The binder covered a broad surface of a lipid-binding SYLF domain-containing protein from Flavobacteriaceae. That surface took in a largely hydrophobic helix near the amino terminus and a group of strands and loops where glycines and small nonpolar residues lay among long, charged side chains.

The target sequence was: MKNLKKYGFMIFILSLVFNLDVNAQSKDQKDFIKDKDKETLVIDARYAMEELRENNADVARLADDAYGYVVFPNVGKGAFIAGGAAGNGVVYQGGEQIGWAQLRQVDVGLQIGGEAFREAIFFQTKQDLEEFKSGELEFTGGVSAVAITEGASRSVNFEDGMAVVTMPKGGAMIEISVGGQKFKYKDK

The starting minibinder, 67 residues forming two helices joined by a long loop, was: QSIEELARMLMEDLAKAAMEQFKKLSALPNDDDDPDWDKGYNDDFMEILEELPEKAKEILIKYAELA

Predicted complex (target, then binder):
């Protein structure tokens, strides 16, 4: 009886529509878009990098070896079927802050778990960092980053001049998504 | 016509909607003259983001009707 499968599919679809209405929490994402106090952002970025380094030896090596890197200590991402993410970050070169950044993301996908994560991008060369600073860098697809979790050793290396890592700030995060990330940069 | 085909077509339409919205984000101008650095950019981003759930909802309803 094929009608049972069609009813199951329809019920599943309608539950997704309901979740879109319930999870239309664009106002919650507005809280993550708001400018942070710059002093707090710098403190949070240092803590986020410490956590990443402590949880992955390759990240620790990349932070030492990279020409520069950006840290987004608090990227707000709700449990959305359709939506996005946003966060603000600090850019480093040679161990010193050189500027500020922002991350904005639009995607569609299944997301489970926490509402926030950390993201770091390591730039292998000066030209890689300059591409980011120019505002031309974009990532498509939400699965290009290496997720860092406690107790699991994940290999992280430069690919095409960059390494991208994420770390959930609470709970497990499972993401199957299509969309992209766009960045902006401003000198300190 | 099969449920598998409907599911694949649904995911393709959702992906297309997401990429359309991302292209709008990608095309936003750099407003370096904004005194709040990115105030105008954030407002535009929120408009782009808020459109996507409605587009996704329309797509979902379309496939619920086809089933």

All the structures and binding effects described here were inferred by computation, and none was observed in an experiment.

## Variant 1: L25K and S26T

The first variant made two replacements in the binder's first helix. Leu25 had rested against the target's Arg104, Val106 and Lys182, while Ser26 hydrogen-bonded to target Glu138. The predicted effect was strongly negative, leaving the start as the running best. No reliable binding arrangement emerged. A lysine between two positive target residues may have been repelled, though its effect could not be separated from the threonine's.

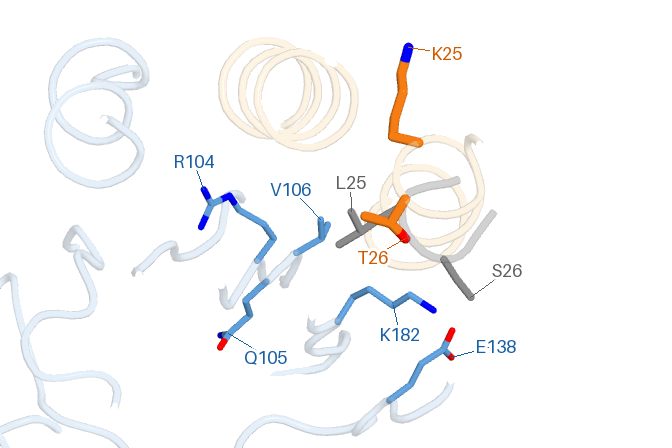
L25K and S26T beside target Arg104, Val106, Glu138 and Lys182, with old side chains gray, new ones orange and target residues blue. Only one of the repeated predictions is pictured each time, with dashes for its possible hydrogen bonds; the description keeps to bonds found in a majority of the models.

## Variant 2: D38S

In the binder's loop, Asp38 formed a salt bridge with target Arg104 and a hydrogen bond with Gln102, while lying near the target's like-charged Asp35. Serine ranked far worse, and the binder could not be placed with confidence. Perhaps this short, neutral side chain could not hold the loop as it then lay.

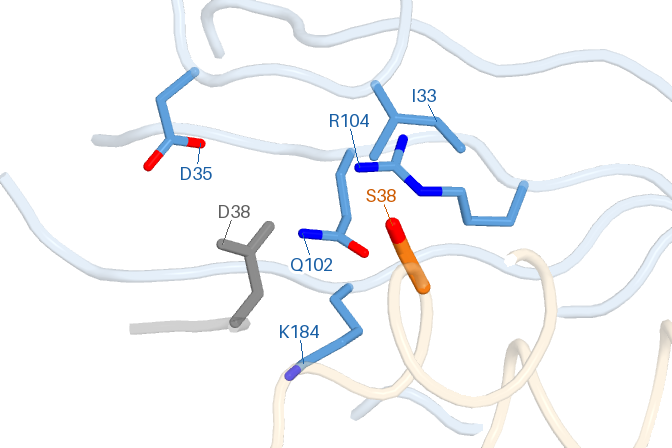
D38S near target Asp35, Gln102 and Arg104.

## Variant 3: L52H

Leu52, on the binder's second helix, touched the target's Ala82 and Val108. Histidine was predicted to impair binding severely. No dependable complex resulted, plausibly because a polar ring was a poor partner for this nonpolar patch.

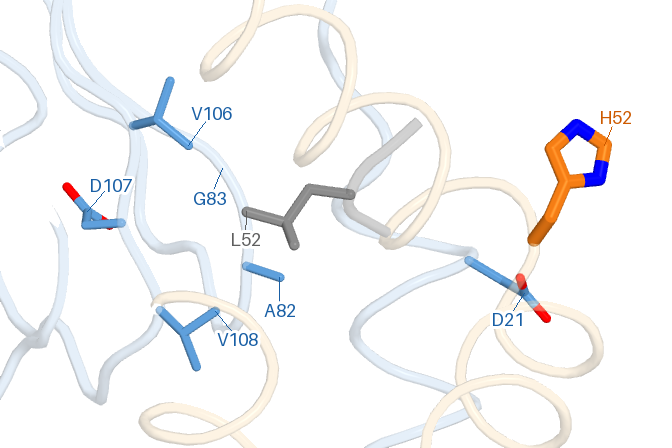
L52H facing target Ala82, Gly83 and Val108.

## Variant 4: G40P

Gly40 in the binder's loop had no lasting contact with the target. Proline was predicted to be beneficial, and this variant became the running best. Pro40 lay against target Ala86 and made a backbone hydrogen bond to Arg104. Further backbone bonds joined binder Leu25 and Leu28 to target Lys182, and binder Trp37 to target Gln102, although some packing was lost elsewhere. Proline restricts a backbone that glycine leaves flexible, so it may have settled the loop along the target's strands.

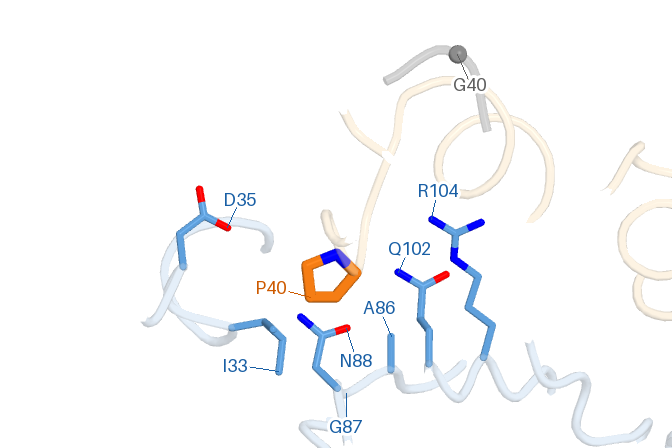
G40P beside target Ala86, Gln102 and Arg104.

## Variant 5: D38N

With Pro40 in place, binder Asp38 made a backbone hydrogen bond to target Asn88. Replacing it with asparagine was predicted to be neutral. The bond survived, suggesting that the negative charge was dispensable in this arrangement of the loop. A tie left the running best unchanged.

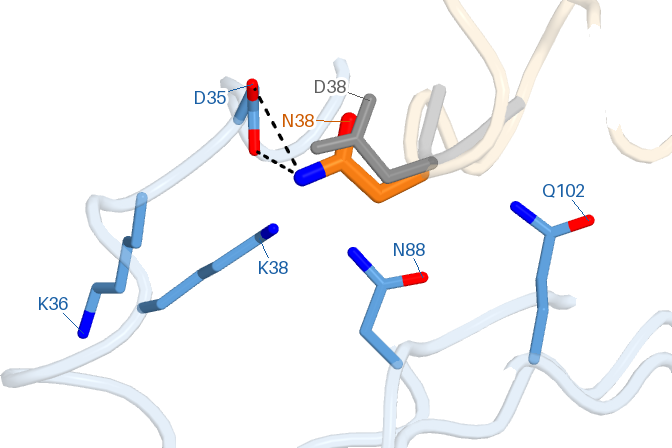
D38N near target Asp35, Lys38 and Asn88.

## Variant 6: I3W and W37D

Binder Ile3 met Lys5, Lys6 and Phe9 on the target's helix. The binder loop's Trp37 nestled among target Trp100, Ala101, Lys184, Tyr185 and Lys186. Replacing both was predicted to be highly deleterious, and the binder's position became uncertain. A small, charged aspartate could hardly have reproduced tryptophan's broad packing, but extra bulk at position 3 may also have contributed.

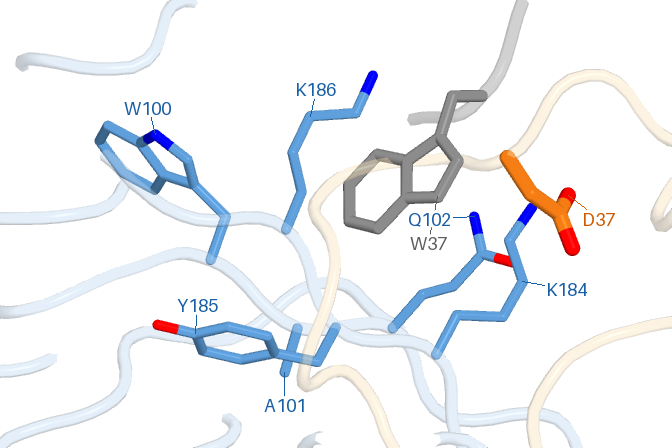
W37D among target Trp100, Ala101, Lys184, Tyr185 and Lys186.

## Variant 7: F22A and L28R

Phe22 on the binder's first helix covered target Val106, Glu138 and the stretch from Gly179 to Lys182. Binder Leu28 had a backbone bond to that same lysine. The variant ranked far worse and gave no trustworthy complex. Glycines leave a strand's backbone open to a flat ring, a fit that alanine probably lost. The new arginine might also have been repelled by target Lys182.

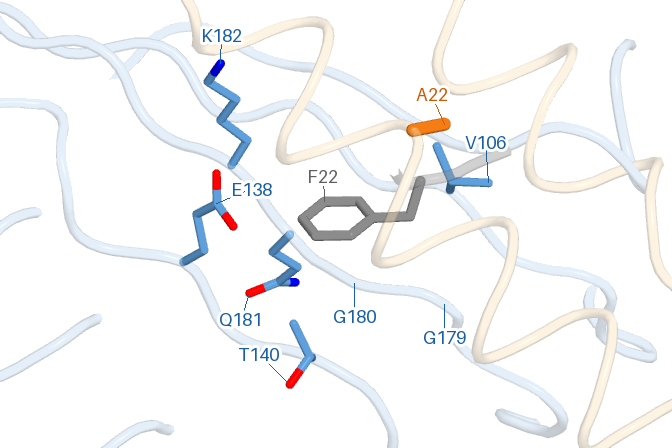
F22A over target Val106, Gly179, Gly180 and Lys182.

## Variant 8: N30S and Y63M

The binder's Asn30, in the loop, hydrogen-bonded to the backbone of target Gly135, while its Tyr63, on the second helix, only grazed target Phe9 and Ile13. The pair had a large negative predicted effect, with no convincing placement of the binder. Serine may have been too short to keep the bond, but these sparse contacts did not explain so large a loss.

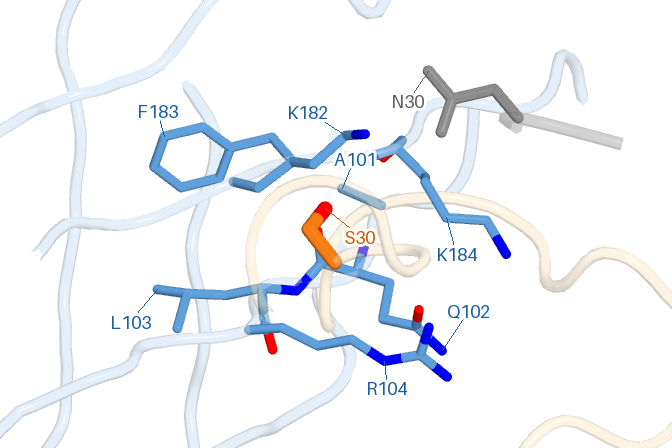
N30S near target Lys182, Phe183 and Lys184.

## Variant 9: L6M

Leu6, early in the binder's first helix, leaned on target Phe9. Methionine ranked about the same. It kept that contact, so either hydrophobic side chain seemed adequate.

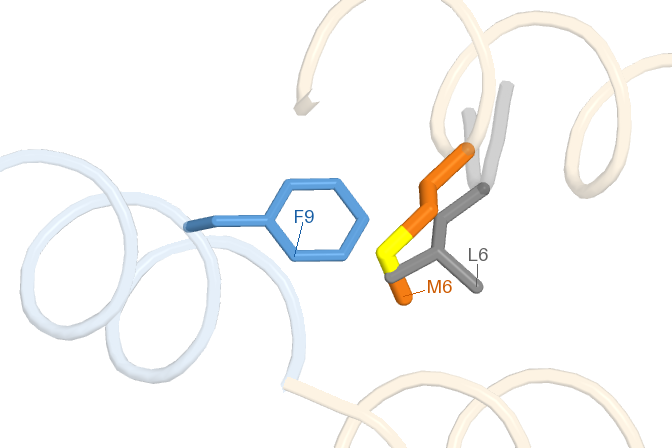
L6M against target Phe9.

## Variant 10: I3T and L52F

Binder Ile3 touched target Lys5, Lys6 and Phe9, and binder Leu52 touched target Ala82, Gly83 and Val108. Together the replacements were predicted to be neutral. Thr3 kept only Phe9, whereas Phe52 retained leucine's partners and added target Val106. A loss and a gain may have cancelled. The tolerance for phenylalanine also suggested that histidine's difficulty had been polarity more than shape.

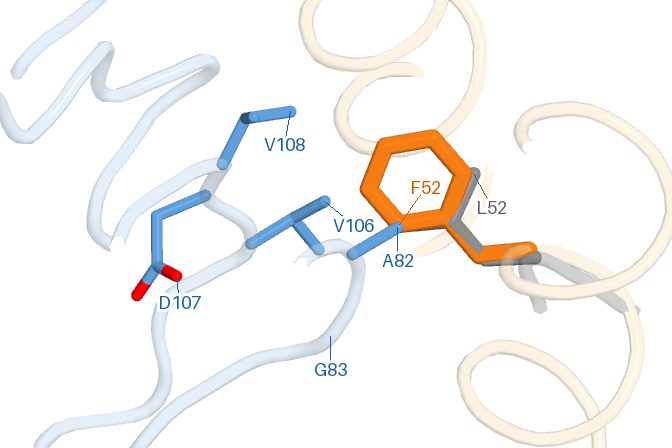
L52F beside target Ala82, Val106 and Val108.

## Variant 11: D32P and P53Q

Asp32 in the binder's loop brushed target Tyr185 and Lys186, and Pro53 in its second helix contacted target Ala82. The replacements were predicted to improve binding, and both joined Pro40 in the running best. Pro32 packed against target Lys186, Gln53 kept the Ala82 contact, and binder Asn30 reached target Lys184, although backbone bonds to target Lys182 were lost. Proline can stiffen a loop but tends to disrupt a helix, so either replacement, or both, could have helped.

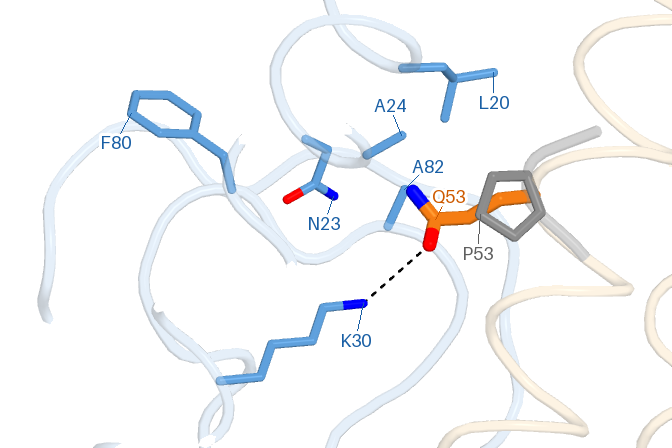
P53Q near target Leu20, Phe80 and Ala82.

## Variant 12: D38E and K57F

Binder Asp38 now had a salt bridge to target Lys38 as well as its backbone bond to Asn88. Binder Lys57 lay against target Val17 and paired with Asp21. Replacing both had essentially no predicted effect. Glu38 kept the backbone bond and switched its salt bridge to target Lys186, while Phe57 retained only Val17. New contacts between the binder's first helix and the target's helix may have offset the lost pairing.

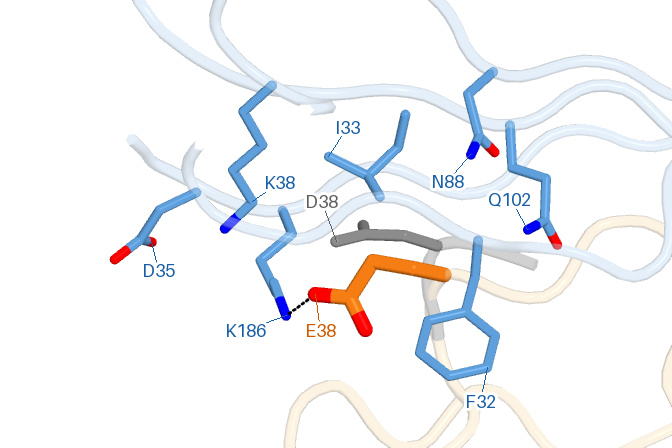
D38E among target Lys38, Asn88 and Lys186.

## Variant 13: M46Q

In the running best, Met46 on the second helix had no persistent target partner. Glutamine was predicted to be neutral. It found no partner either, which probably explained the indifference.

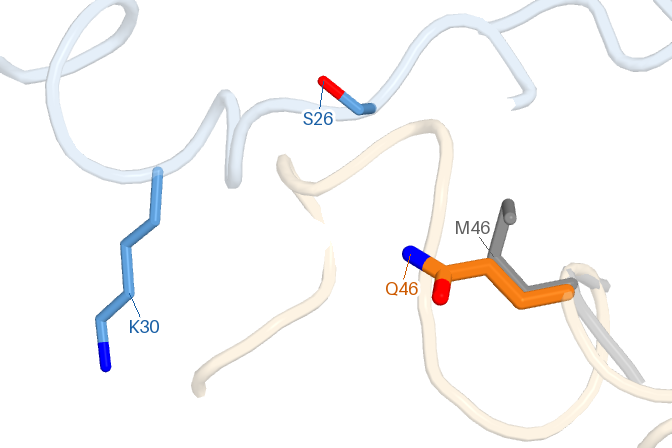
M46Q with target Ser26 and Lys30.

## Variant 14: L10I and F45W

Leu10 on the binder's first helix skimmed target Phe9 and Ile13, while Phe45 on its second rested on target Arg104. This variant ranked far worse. Ile10 packed against Phe9, and Trp45 spread across target Arg104, Gln105 and Val106. However, binder Pro32 lost target Lys186, binder Tyr41 lost target Ala85, and binder Trp37 lost its backbone bond to target Lys184. The larger ring may have displaced the loop, or the branched isoleucine may have strained its helix.

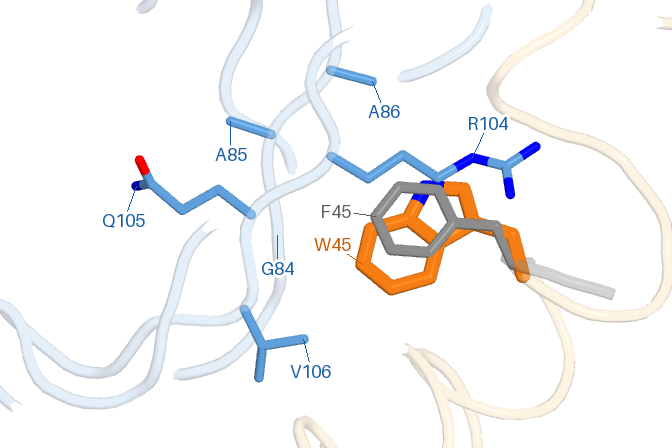
F45W against target Arg104, Gln105 and Val106.

## Variant 15: I61M

Ile61 on the binder's second helix touched target Val17. Methionine left the ranking essentially unchanged. It met the same valine, apparently offering an equivalent nonpolar surface.

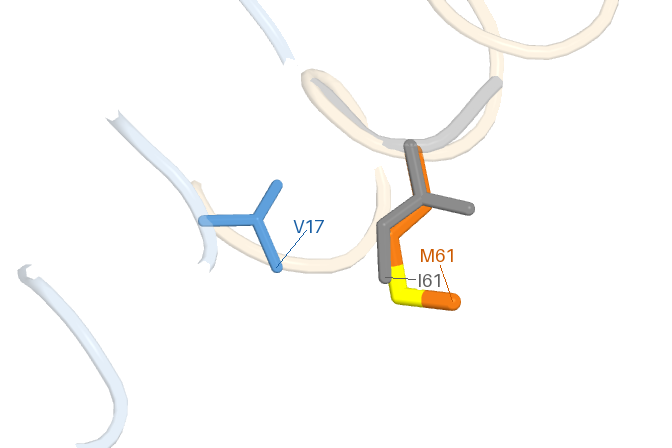
I61M beside target Val17.

## Variant 16: N42Y

Asn42 in the binder's loop made only glancing contact with target Arg104. Tyrosine was predicted to be deleterious. It packed against that arginine, but binder Trp37 and Asp38 lost their backbone bonds to target Lys184 and Asn88, and binder Pro40 left target Ala86. Accommodating the ring probably pulled the loop away from more useful contacts.

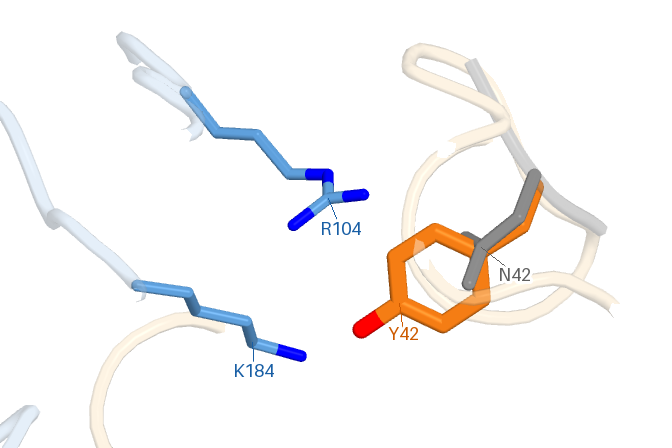
N42Y near target Arg104 and Lys184.

## Variant 17: E50Q

Glu50 on the running best's second helix held no stable contact with the target. The predicted effect of glutamine was neutral. It too stayed unengaged, so the charge seemed to matter little.

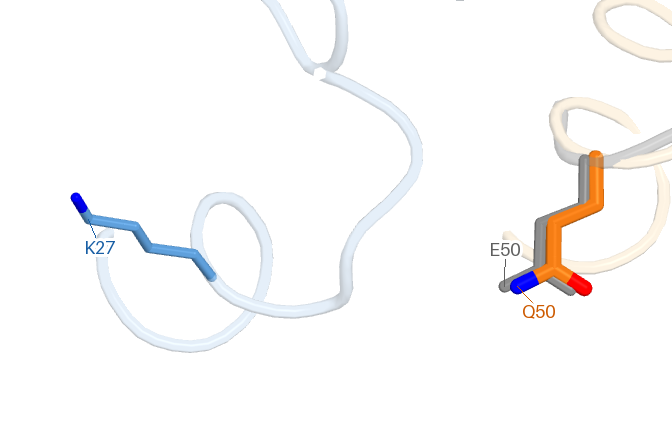
E50Q with target Lys27.

## What the predictions favored

The overall best design carried G40P, D32P and P53Q. It ranked far better than the start, with a confidently predicted interface.

Its sequence was: QSIEELARMLMEDLAKAAMEQFKKLSALPNDPDDPDWDKPYNDDFMEILEELQEKAKEILIKYAELA

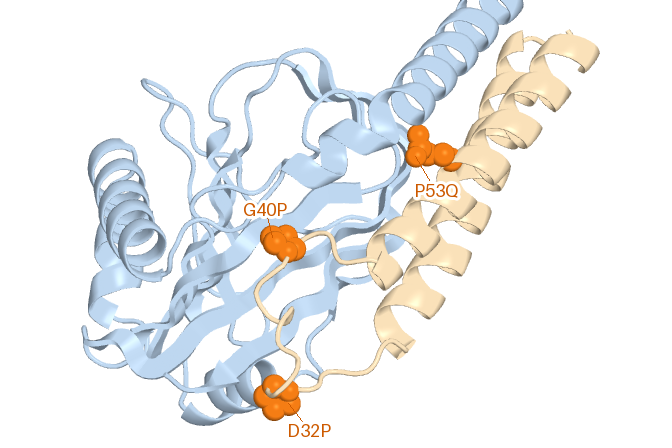
The whole final complex, with the target pale blue, the binder pale orange and the side chains that differed from the start as orange spheres.

The predictions favored a binder loop held along the target's strands by backbone hydrogen bonds from positions 37 to 40. Proline at 40 had the clearest support, while Pro32 and Gln53 were supported only as a pair. Binder Phe22 and Trp37 supplied broad aromatic packing, with Leu25 providing a nonpolar contact near Phe22. All three appeared worth keeping, as did Asn30 and Phe45, although each was replaced only alongside another residue.

Against the target's helix, the models placed hydrophobic binder residues at 3, 6, 60, 61 and 64, and methionine served equally at 6 and 61. Position 52 suited a nonpolar side chain, leucine or apparently phenylalanine. Once Pro40 was present, position 38 accepted asparagine and, in a paired replacement, glutamate, whereas serine had ranked far worse in the starting loop. Positions 46 and 50 tolerated glutamine.

The predictions argued against histidine at 52 and, less directly, against charge at 25 or small residues at 22 and 37. They also disfavored larger rings beside target Arg104, at binder position 42 and possibly 45, where added local packing came with lost backbone bonds in the loop.